Fitting a nanobody to an EthD domain-containing protein

A protein surface where a helix, a loop and strands meet poses an awkward chemical problem: a binder has to displace water from uneven terrain without crowding it or leaving polar groups buried and unpaired. Here that surface belongs to an EthD domain-containing protein from Actinomycetes, and the binder is a 116-residue nanobody. All structures and binding effects below are computed, and none is measured.

Target sequence: MPKNYYVVHSNPVEGREDEYNDWYTNQHLKDVIAVPGFVSAQRYIASDVNEDAPFRYMALYELEGDATEALARMSEAVAQGMVLSDSLHTTFSAVVYDELTPLITND

Starting nanobody: QVQLVESGGGLVRTGGSLRLSCAASGSKFKAYFFKWYRQAPGLQREWIATIAPDGRINYASSVEGRFTGSRENEETVYLYLNNLEPEDTAVYYCEVAPYILGKDYWGQGTQVTVSS

A model of the two together, with the target as the first chain:
Amino acid sequence: MPKNYYVVHSNPVEGREDEYNDWYTNQHLKDVIAVPGFVSAQRYIASDVNEDAPFRYMALYELEGDATEALARMSEAVAQGMVLSDSLHTTFSAVVYDELTPLITND
Amino acid sequence: QVQLVESGGGLVRTGGSLRLSCAASGSKFKAYFFKWYRQAPGLQREWIATIAPDGRINYASSVEGRFTGSRENEETVYLYLNNLEPEDTAVYYCEVAPYILGKDYWGQGTQVTVSS
Repeated sequence: MPKNYYVVHSNPVEGREDEYNDWYTNQHLKDVIAVPGFVSAQRYIASDVNEDAPFRYMALYELEGDATEALARMSEAVAQGMVLSDSLHTTFSAVVYDELTPLITND
Repeated sequence: QVQLVESGGGLVRTGGSLRLSCAASGSKFKAYFFKWYRQAPGLQREWIATIAPDGRINYASSVEGRFTGSRENEETVYLYLNNLEPEDTAVYYCEVAPYILGKDYWGQGTQVTVSS
């Protein structure tokens, strides 16, 4: 099956990084993948190799099935009281990417 | 796409009050962040409040205690401006961001003028 990803780049509110990471890692990831259509989640941190990364953190969610329907279900879950920490900076990026090529590997 | 309507600005005397409103529609995704900003002539836009989809509200220290946000429903928020001073004179803007898309939408602003 083609893989689609929901990719979220975000930052903590200044001075609240520990609160943001605790909520994101220990609660938010689980809440999101409980929504039908979100099948896995993993968080990443901007590498020290970058000089000026606009976002320090990334969450990568694998989607299964219709992405529009998955996002609609996610939106409803948020509206019904999914916990969103106020330590999340409200400037963030959230984009769905559809698989464009087959997986290409070396050897 | 998302349509945004701001209202409630006007002329008021020092110590007076106003209620601003911001309504967003046109997205199938209804979990919106609403952010209030203001901009006085010649100054940079200043963030003043954020209302999260779950109803939590954060304020800038410059307005905390005087301004109160509230969420009427999934698509409409208010900002109550109390005990206004002349330095609160500005165009007040609502920014709306559907949480799912992270995309920002801005209104044209509503003028608040506080007279001495």

Numbering runs sequentially along each chain, with no antibody scheme. Each step mutates the reference, meaning the best design so far. The first reference is the starting nanobody, which has no reliably predicted position on the target.

Step 1. With phenylalanine in place of Tyr99 in CDR3, the nanobody is a poorer predicted binder. The mutation removes only a hydroxyl, but neither version settles on the target, so there are no trustworthy contacts to explain the difference. Tyr99 stays.

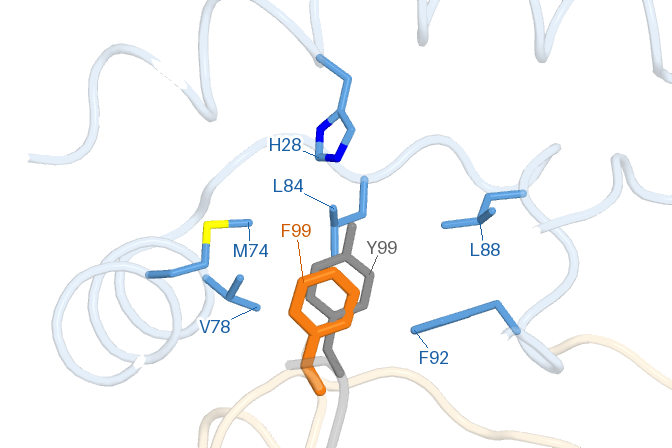
Phenylalanine in place of Tyr99 near target His28, Met74, Val78, Leu84, Leu88 and Phe92, with the old side chain gray, the new one orange and target residues blue. Dashes in these pictures mark polar contacts in a single prediction; only those that persist from model to model count as bonds in the text.

Step 2. Arginine in place of Lys28 in CDR1 is predicted to bind worse. The positive charge is kept, now spread over a broader group. Placement is uncertain both before and after, which leaves the cause open and the reference unchanged.

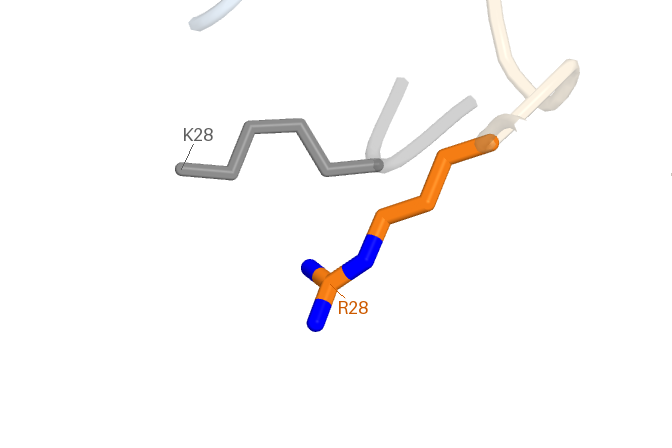
Arginine in place of Lys28, with the old binder laid onto the new pose and no target residue close enough to draw.

Step 3. Phenylalanine in place of Ile100 in CDR3 weakens the modelled interaction. A branched aliphatic side chain becomes a larger, flat ring, but again neither design docks convincingly enough to show why that matters. The mutation is dropped.

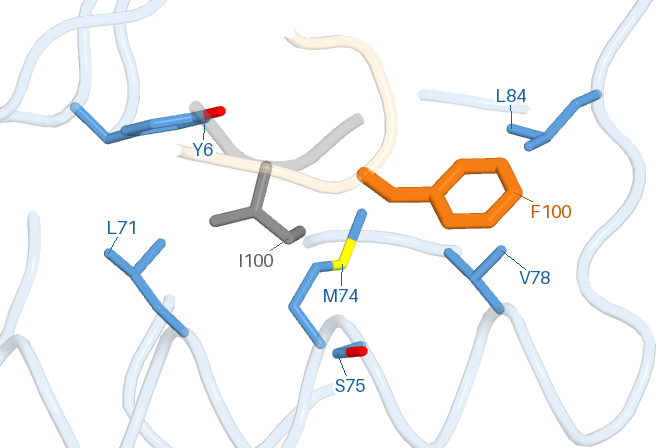
Phenylalanine in place of Ile100, with target Tyr6, Leu71, Met74, Ser75, Val78 and Leu84.

Step 4. Serine in place of Arg56 in CDR2, phenylalanine in place of Ala97 and methionine in place of Leu101, both in CDR3, together give a better predicted binder. A defined complex now emerges. Phe97 rests against target Thr90 and Phe92, Met101 meets Leu71 on the target helix, and Ser56 has no consistent partner. The ring plausibly covers nonpolar surface that alanine could not reach, though the credit cannot be divided among the three. All are carried into the new reference.

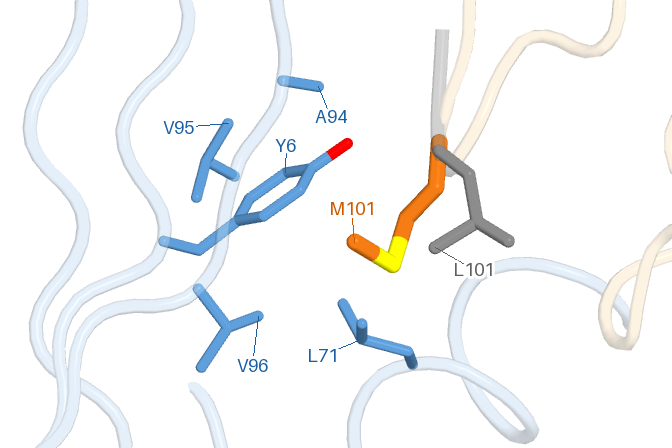
Methionine in place of Leu101, with target Tyr6, Leu71, Ala94, Val95 and Val96.

Step 5. Methionine in place of Phe33 in CDR1, with tryptophan in place of Met101 and serine in place of Asp104 in CDR3, is predicted to destabilize the complex. In the reference these binder residues touch target Leu84, Leu71 and Thr90, respectively. The variant has no dependable placement. Losing a ring at 33 or adding bulk at 101 could be responsible, as could the lost charge at 104, and none is kept.

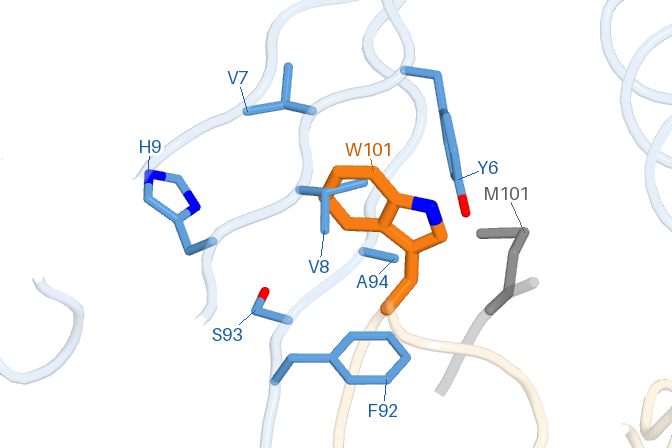
Tryptophan in place of Met101, with the variant laid onto the earlier design's pose near target Tyr6, His9, Phe92 and Ala94.

Step 6. Next come arginine in place of Lys35 in CDR1, leucine in place of Asp54 in CDR2 and threonine in place of Ile100, and the modelled interaction gets weaker. Lys35 only grazes target Thr90, and Asp54 lies against target Gly81. Ile100 does more: its backbone hydrogen-bonds to target Tyr6, and it nestles against Leu71, Met74 and Ser75 on the helix. A polar threonine in that greasy spot is a reasonable suspect, but the variant's position is too uncertain to check. The reference stands.

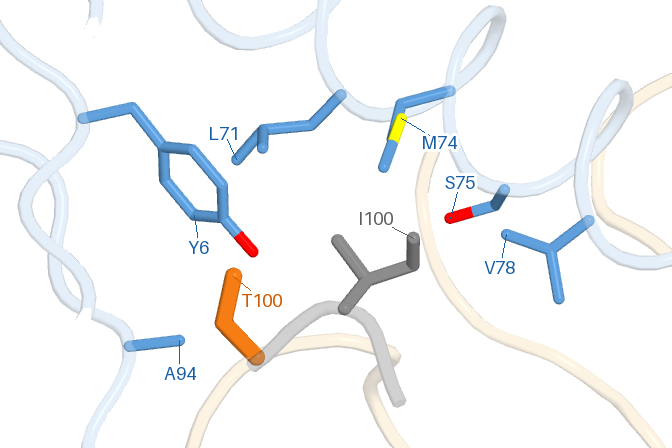
Threonine in place of Ile100, with target Tyr6, Leu71, Met74, Ser75, Val78 and Ala94.

Step 7. Phenylalanine in place of Ile100, now tried alone on the current reference, is predicted to bind far worse. Isoleucine's hydrogen bond and helix contacts give way to an unresolved arrangement. Both residues are hydrophobic, so the likely issue is shape: a rigid ring may not fit where the branched chain does. Ile100 remains.

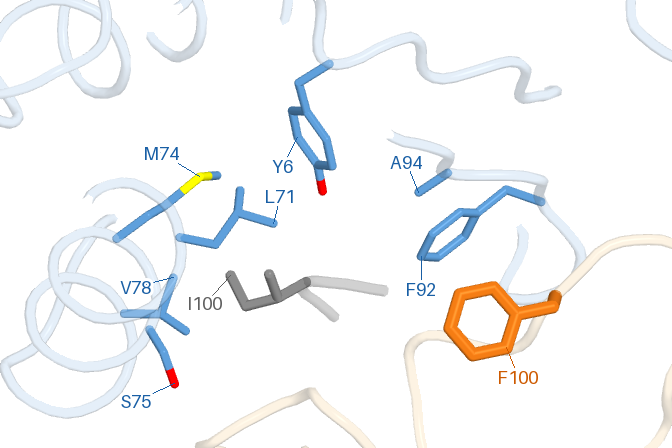
Phenylalanine in place of Ile100, with the variant laid onto the earlier design's pose near target Tyr6, Leu71, Met74, Ser75 and Phe92.

Step 8. Combining leucine in place of Phe29 in CDR1, glutamine in place of Pro53 in CDR2 and aspartate in place of Gly102 in CDR3 is predicted to be damaging. In the reference, Phe29 covers target Leu71, Ala72 and Ser75, Pro53 meets Val78, and Gly102 brushes Phe92. The variant no longer docks clearly. It shrinks one hydrophobic side chain and puts polar groups beside nonpolar target residues, any of which could cost it, and it is set aside.

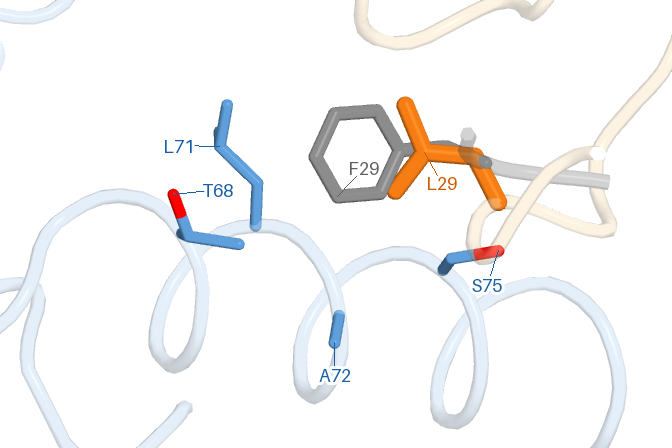
Leucine in place of Phe29, with target Thr68, Leu71, Ala72 and Ser75.

Step 9. Phenylalanine in place of Tyr99 is tried again, and the modelled interaction gets stronger. Tyrosine hydrogen-bonds to target His28 and touches His28, Met74, Val78, Leu84 and Leu88. Phenylalanine gives up that bond and keeps Val78 and Leu84, while gaining Phe92. Without the hydroxyl, the ring may be free to settle toward the target's aromatic residue. The contrast with step 1 suggests that the benefit depends on a nanobody that already docks. Phe99 joins the reference.

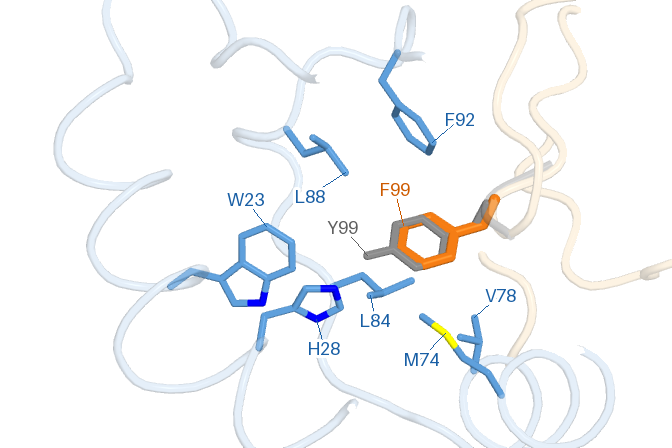
Phenylalanine in place of Tyr99, with target Trp23, His28, Met74, Val78, Leu84, Leu88 and Phe92.

Step 10. Tyrosine in place of Phe29, threonine in place of Pro53 and leucine in place of Ile100 make a much poorer predicted binder. All three original residues lie against the target helix, and the variant has no reliable binding position. These mutations look mild, yet two add hydroxyls near nonpolar surface and the third moves a branch point. Which matters most is unresolved, and all are discarded.

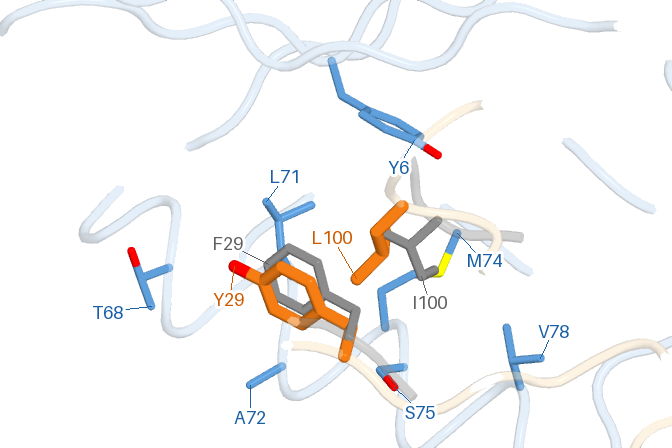
Leucine in place of Ile100 and tyrosine in place of Phe29, with target Tyr6, Thr68, Leu71, Ala72, Met74 and Ser75.

Step 11. Glutamine in place of Ala31 in CDR1, aspartate in place of Pro53 and phenylalanine in place of Met101 are together predicted to destabilize the complex severely. Ala31 sits against target Ser75 and Val78, with a backbone hydrogen bond to Ser75. Pro53 also touches Val78, while Met101 by now only skims Leu71 and Ala94. The variant cannot be placed with confidence. Crowding at 31 or a charge beside Val78 might explain that, though neither is tested alone. The reference holds.

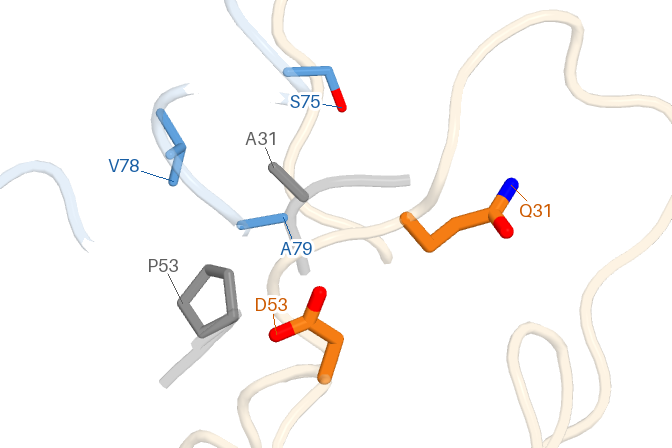
Glutamine in place of Ala31 and aspartate in place of Pro53, with target Ser75, Val78 and Ala79.

Step 12. With glutamate in place of Pro98 in CDR3, the design is predicted to bind far better. Neither residue has a lasting contact with the target, and neighbouring Phe99 actually loses touch with target Val78, so the contacts do not explain the gain. Proline restricts the backbone and lacks an amide hydrogen, and replacing it may let the loop present Phe97, Phe99 and Ile100 more comfortably. Glu98 is carried forward.

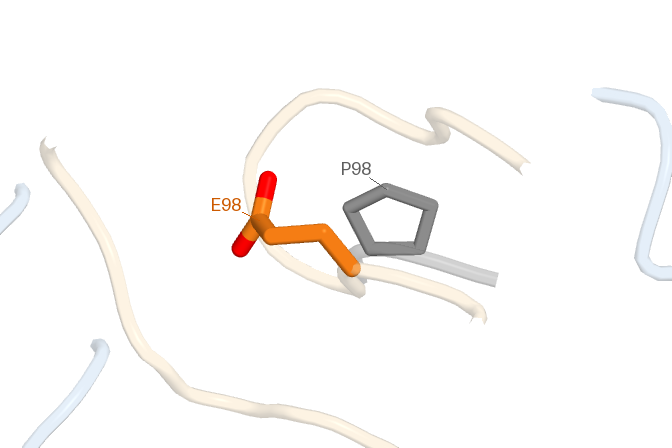
Glutamate in place of Pro98, with no target residue close enough to draw.

Step 13. On this reference, phenylalanine in place of Ile100 makes the modelled interaction much weaker. Isoleucine here lies against target Tyr6 as well as hydrogen-bonding to it, and still meets Leu71, Met74 and Ser75. With the ring, the docking becomes indeterminate. The mutation has now lost on three backgrounds, consistent with a tightly shaped recess, and Ile100 is retained.

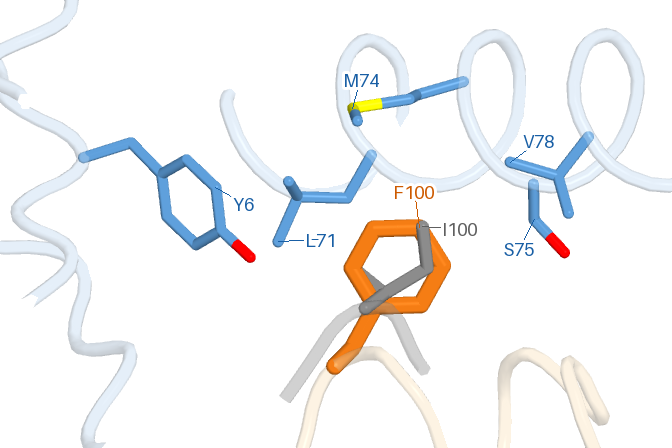
Phenylalanine in place of Ile100, with target Tyr6, Leu71, Met74, Ser75 and Val78.

Step 14. Lysine in place of Phe29, serine in place of Phe33 and valine in place of Ile100 are predicted to be highly damaging as a set. Phe29's firm contact with target Thr68, Leu71 and Ala72 becomes a glancing one between Lys29 and Ala72, Ser75 and Glu76. Ser33 does not reach target Leu84, whereas Val100 keeps isoleucine's partners and hydrogen bond. Elsewhere, Phe99 gains target His28 and Asp54 leaves Gly81. The lost aromatic rings are the likelier cause, although valine is not cleared. Nothing is kept.

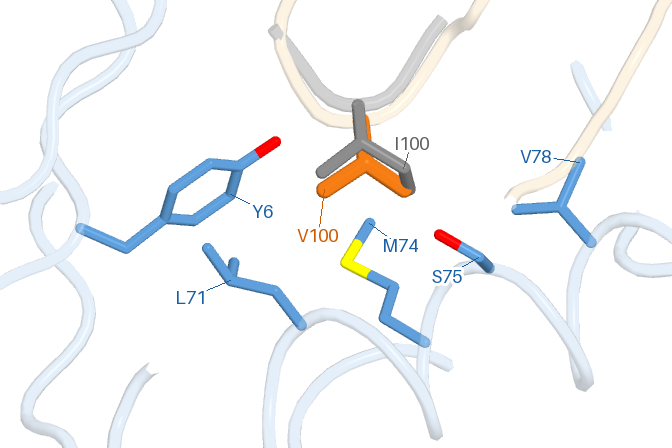
Valine in place of Ile100, with target Tyr6, Leu71, Met74, Ser75 and Val78.

Step 15. Lysine in place of Phe97, proline in place of Glu98 and tyrosine in place of Phe99 yield a far poorer predicted binder. Lys97 keeps target Thr90 but loses Phe92, which Pro98 only grazes. Tyr99 retains target Leu84, Leu88 and Phe92, adds Met74 and His28, and hydrogen-bonds to the latter. Other contacts shift too: binder Asn58 hydrogen-bonds to target Asp86, Pro53 reaches Leu84 and framework Glu74 reaches Ala79, while Ala31 loses its packing with Ser75 and Asp54 with Gly81. The new hydrogen bonds evidently do not compensate for reversing two earlier gains and removing a ring. The reference is unchanged.

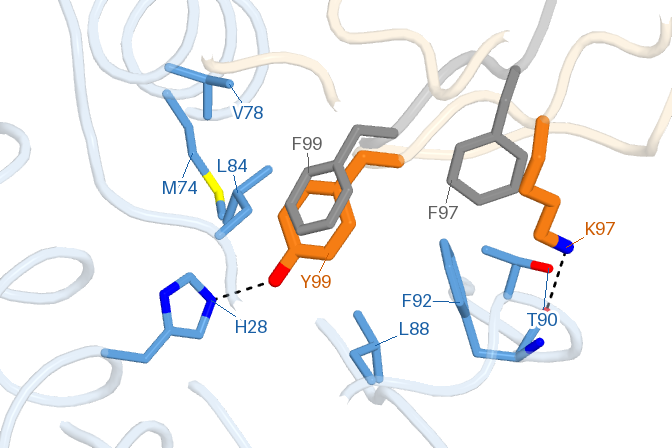
Tyrosine in place of Phe99 and lysine in place of Phe97, with target His28, Met74, Leu84, Leu88, Thr90 and Phe92.

Step 16. Tryptophan in place of Pro53 is predicted to bind worse. The large ring trades target Val78 for Leu84, and adjacent Asp54 loses target Gly81. Extra hydrophobic area may not pay for disturbing the fit of CDR2, so proline stays.

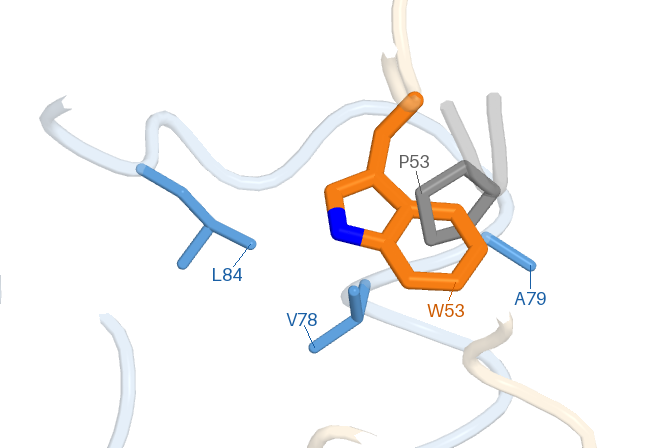
Tryptophan in place of Pro53, with target Val78, Ala79 and Leu84.

Step 17. With isoleucine in place of Pro53, the modelled interaction gets weaker. Isoleucine keeps target Val78 and adds Ala79, yet Asp54 again parts from target Gly81. Every replacement tried at 53 belongs to a losing design, which suggests that proline's compact, rigid ring helps shape this turn. It is kept.

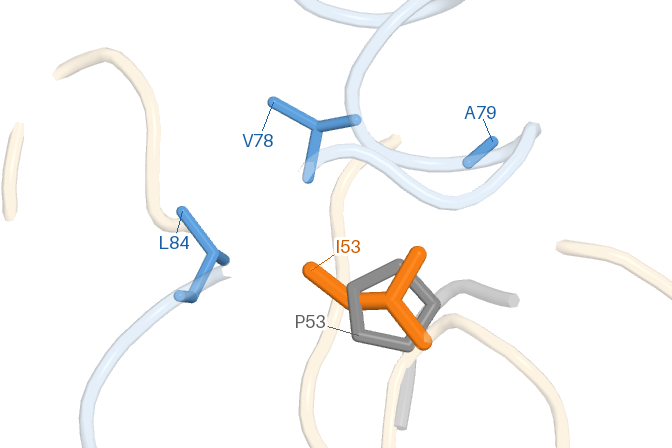
Isoleucine in place of Pro53, with target Val78, Ala79 and Leu84.

Step 18. Aspartate in place of Glu98 is predicted to destabilize the complex. Neither acid engages the target steadily, and Phe99 regains the contact with target Val78 that it had alongside Pro98. The contacts offer no clear cause. Since the charge is the same, side-chain length or backbone preference may matter. Glu98 stays.

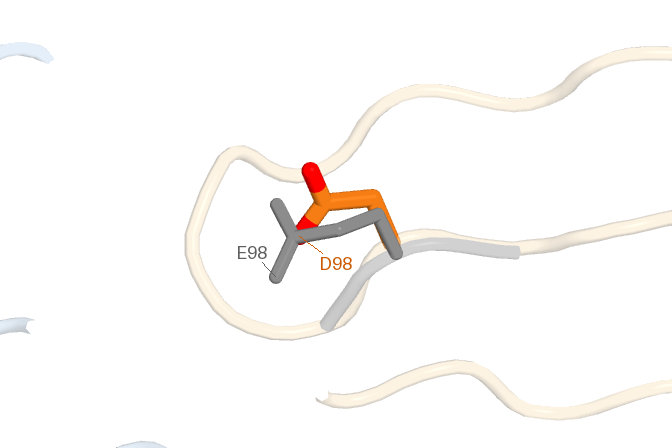
Aspartate in place of Glu98, with no target residue close enough to draw.

The best design overall is the one from step 12, carrying Ser56, Phe97, Glu98, Phe99 and Met101. It is a far better predicted binder than the start, and its interface is modelled with confidence.

Final nanobody: QVQLVESGGGLVRTGGSLRLSCAASGSKFKAYFFKWYRQAPGLQREWIATIAPDGSINYASSVEGRFTGSRENEETVYLYLNNLEPEDTAVYYCEVFEFIMGKDYWGQGTQVTVSS

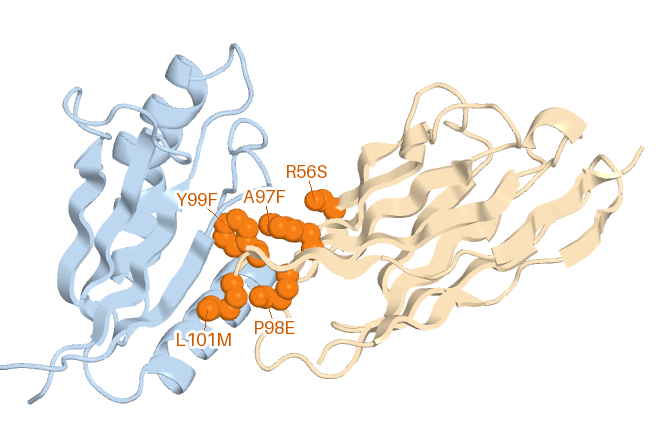
The whole final complex, with the target pale blue, the binder pale orange and side chains that differ from the start shown as orange spheres.

For this target, the predictions favor closely fitted nonpolar side chains backed by main-chain hydrogen bonds. In CDR3, they favor phenylalanine at 97 against target Thr90 and Phe92, phenylalanine at 99 against Leu84, Leu88 and Phe92, and isoleucine at 100 between Tyr6 and the helix, with its backbone bonded to Tyr6. Glutamate is preferred at 98 despite having no steady target partner.

In CDR1, the favored design sets Phe29 against target Thr68, Leu71 and Ala72 and Phe33 against Leu84, while the backbones of Lys30 and the small Ala31 hydrogen-bond to target Ser75. Those side-chain preferences rest on contacts and combined mutations, so they are less certain. In CDR2, Pro53 meets target Val78 and may help hold Asp54 against Gly81. Framework Glu74 lies near target Glu76, a possible repulsion that remains untested.

The predictions argue against phenylalanine at 100, bulkier residues at 53, proline or aspartate at 98, and trading the interface's aromatic rings for polar side chains. Once the nanobody docks, they also prefer a plain ring at 99 to one that hydrogen-bonds to target His28.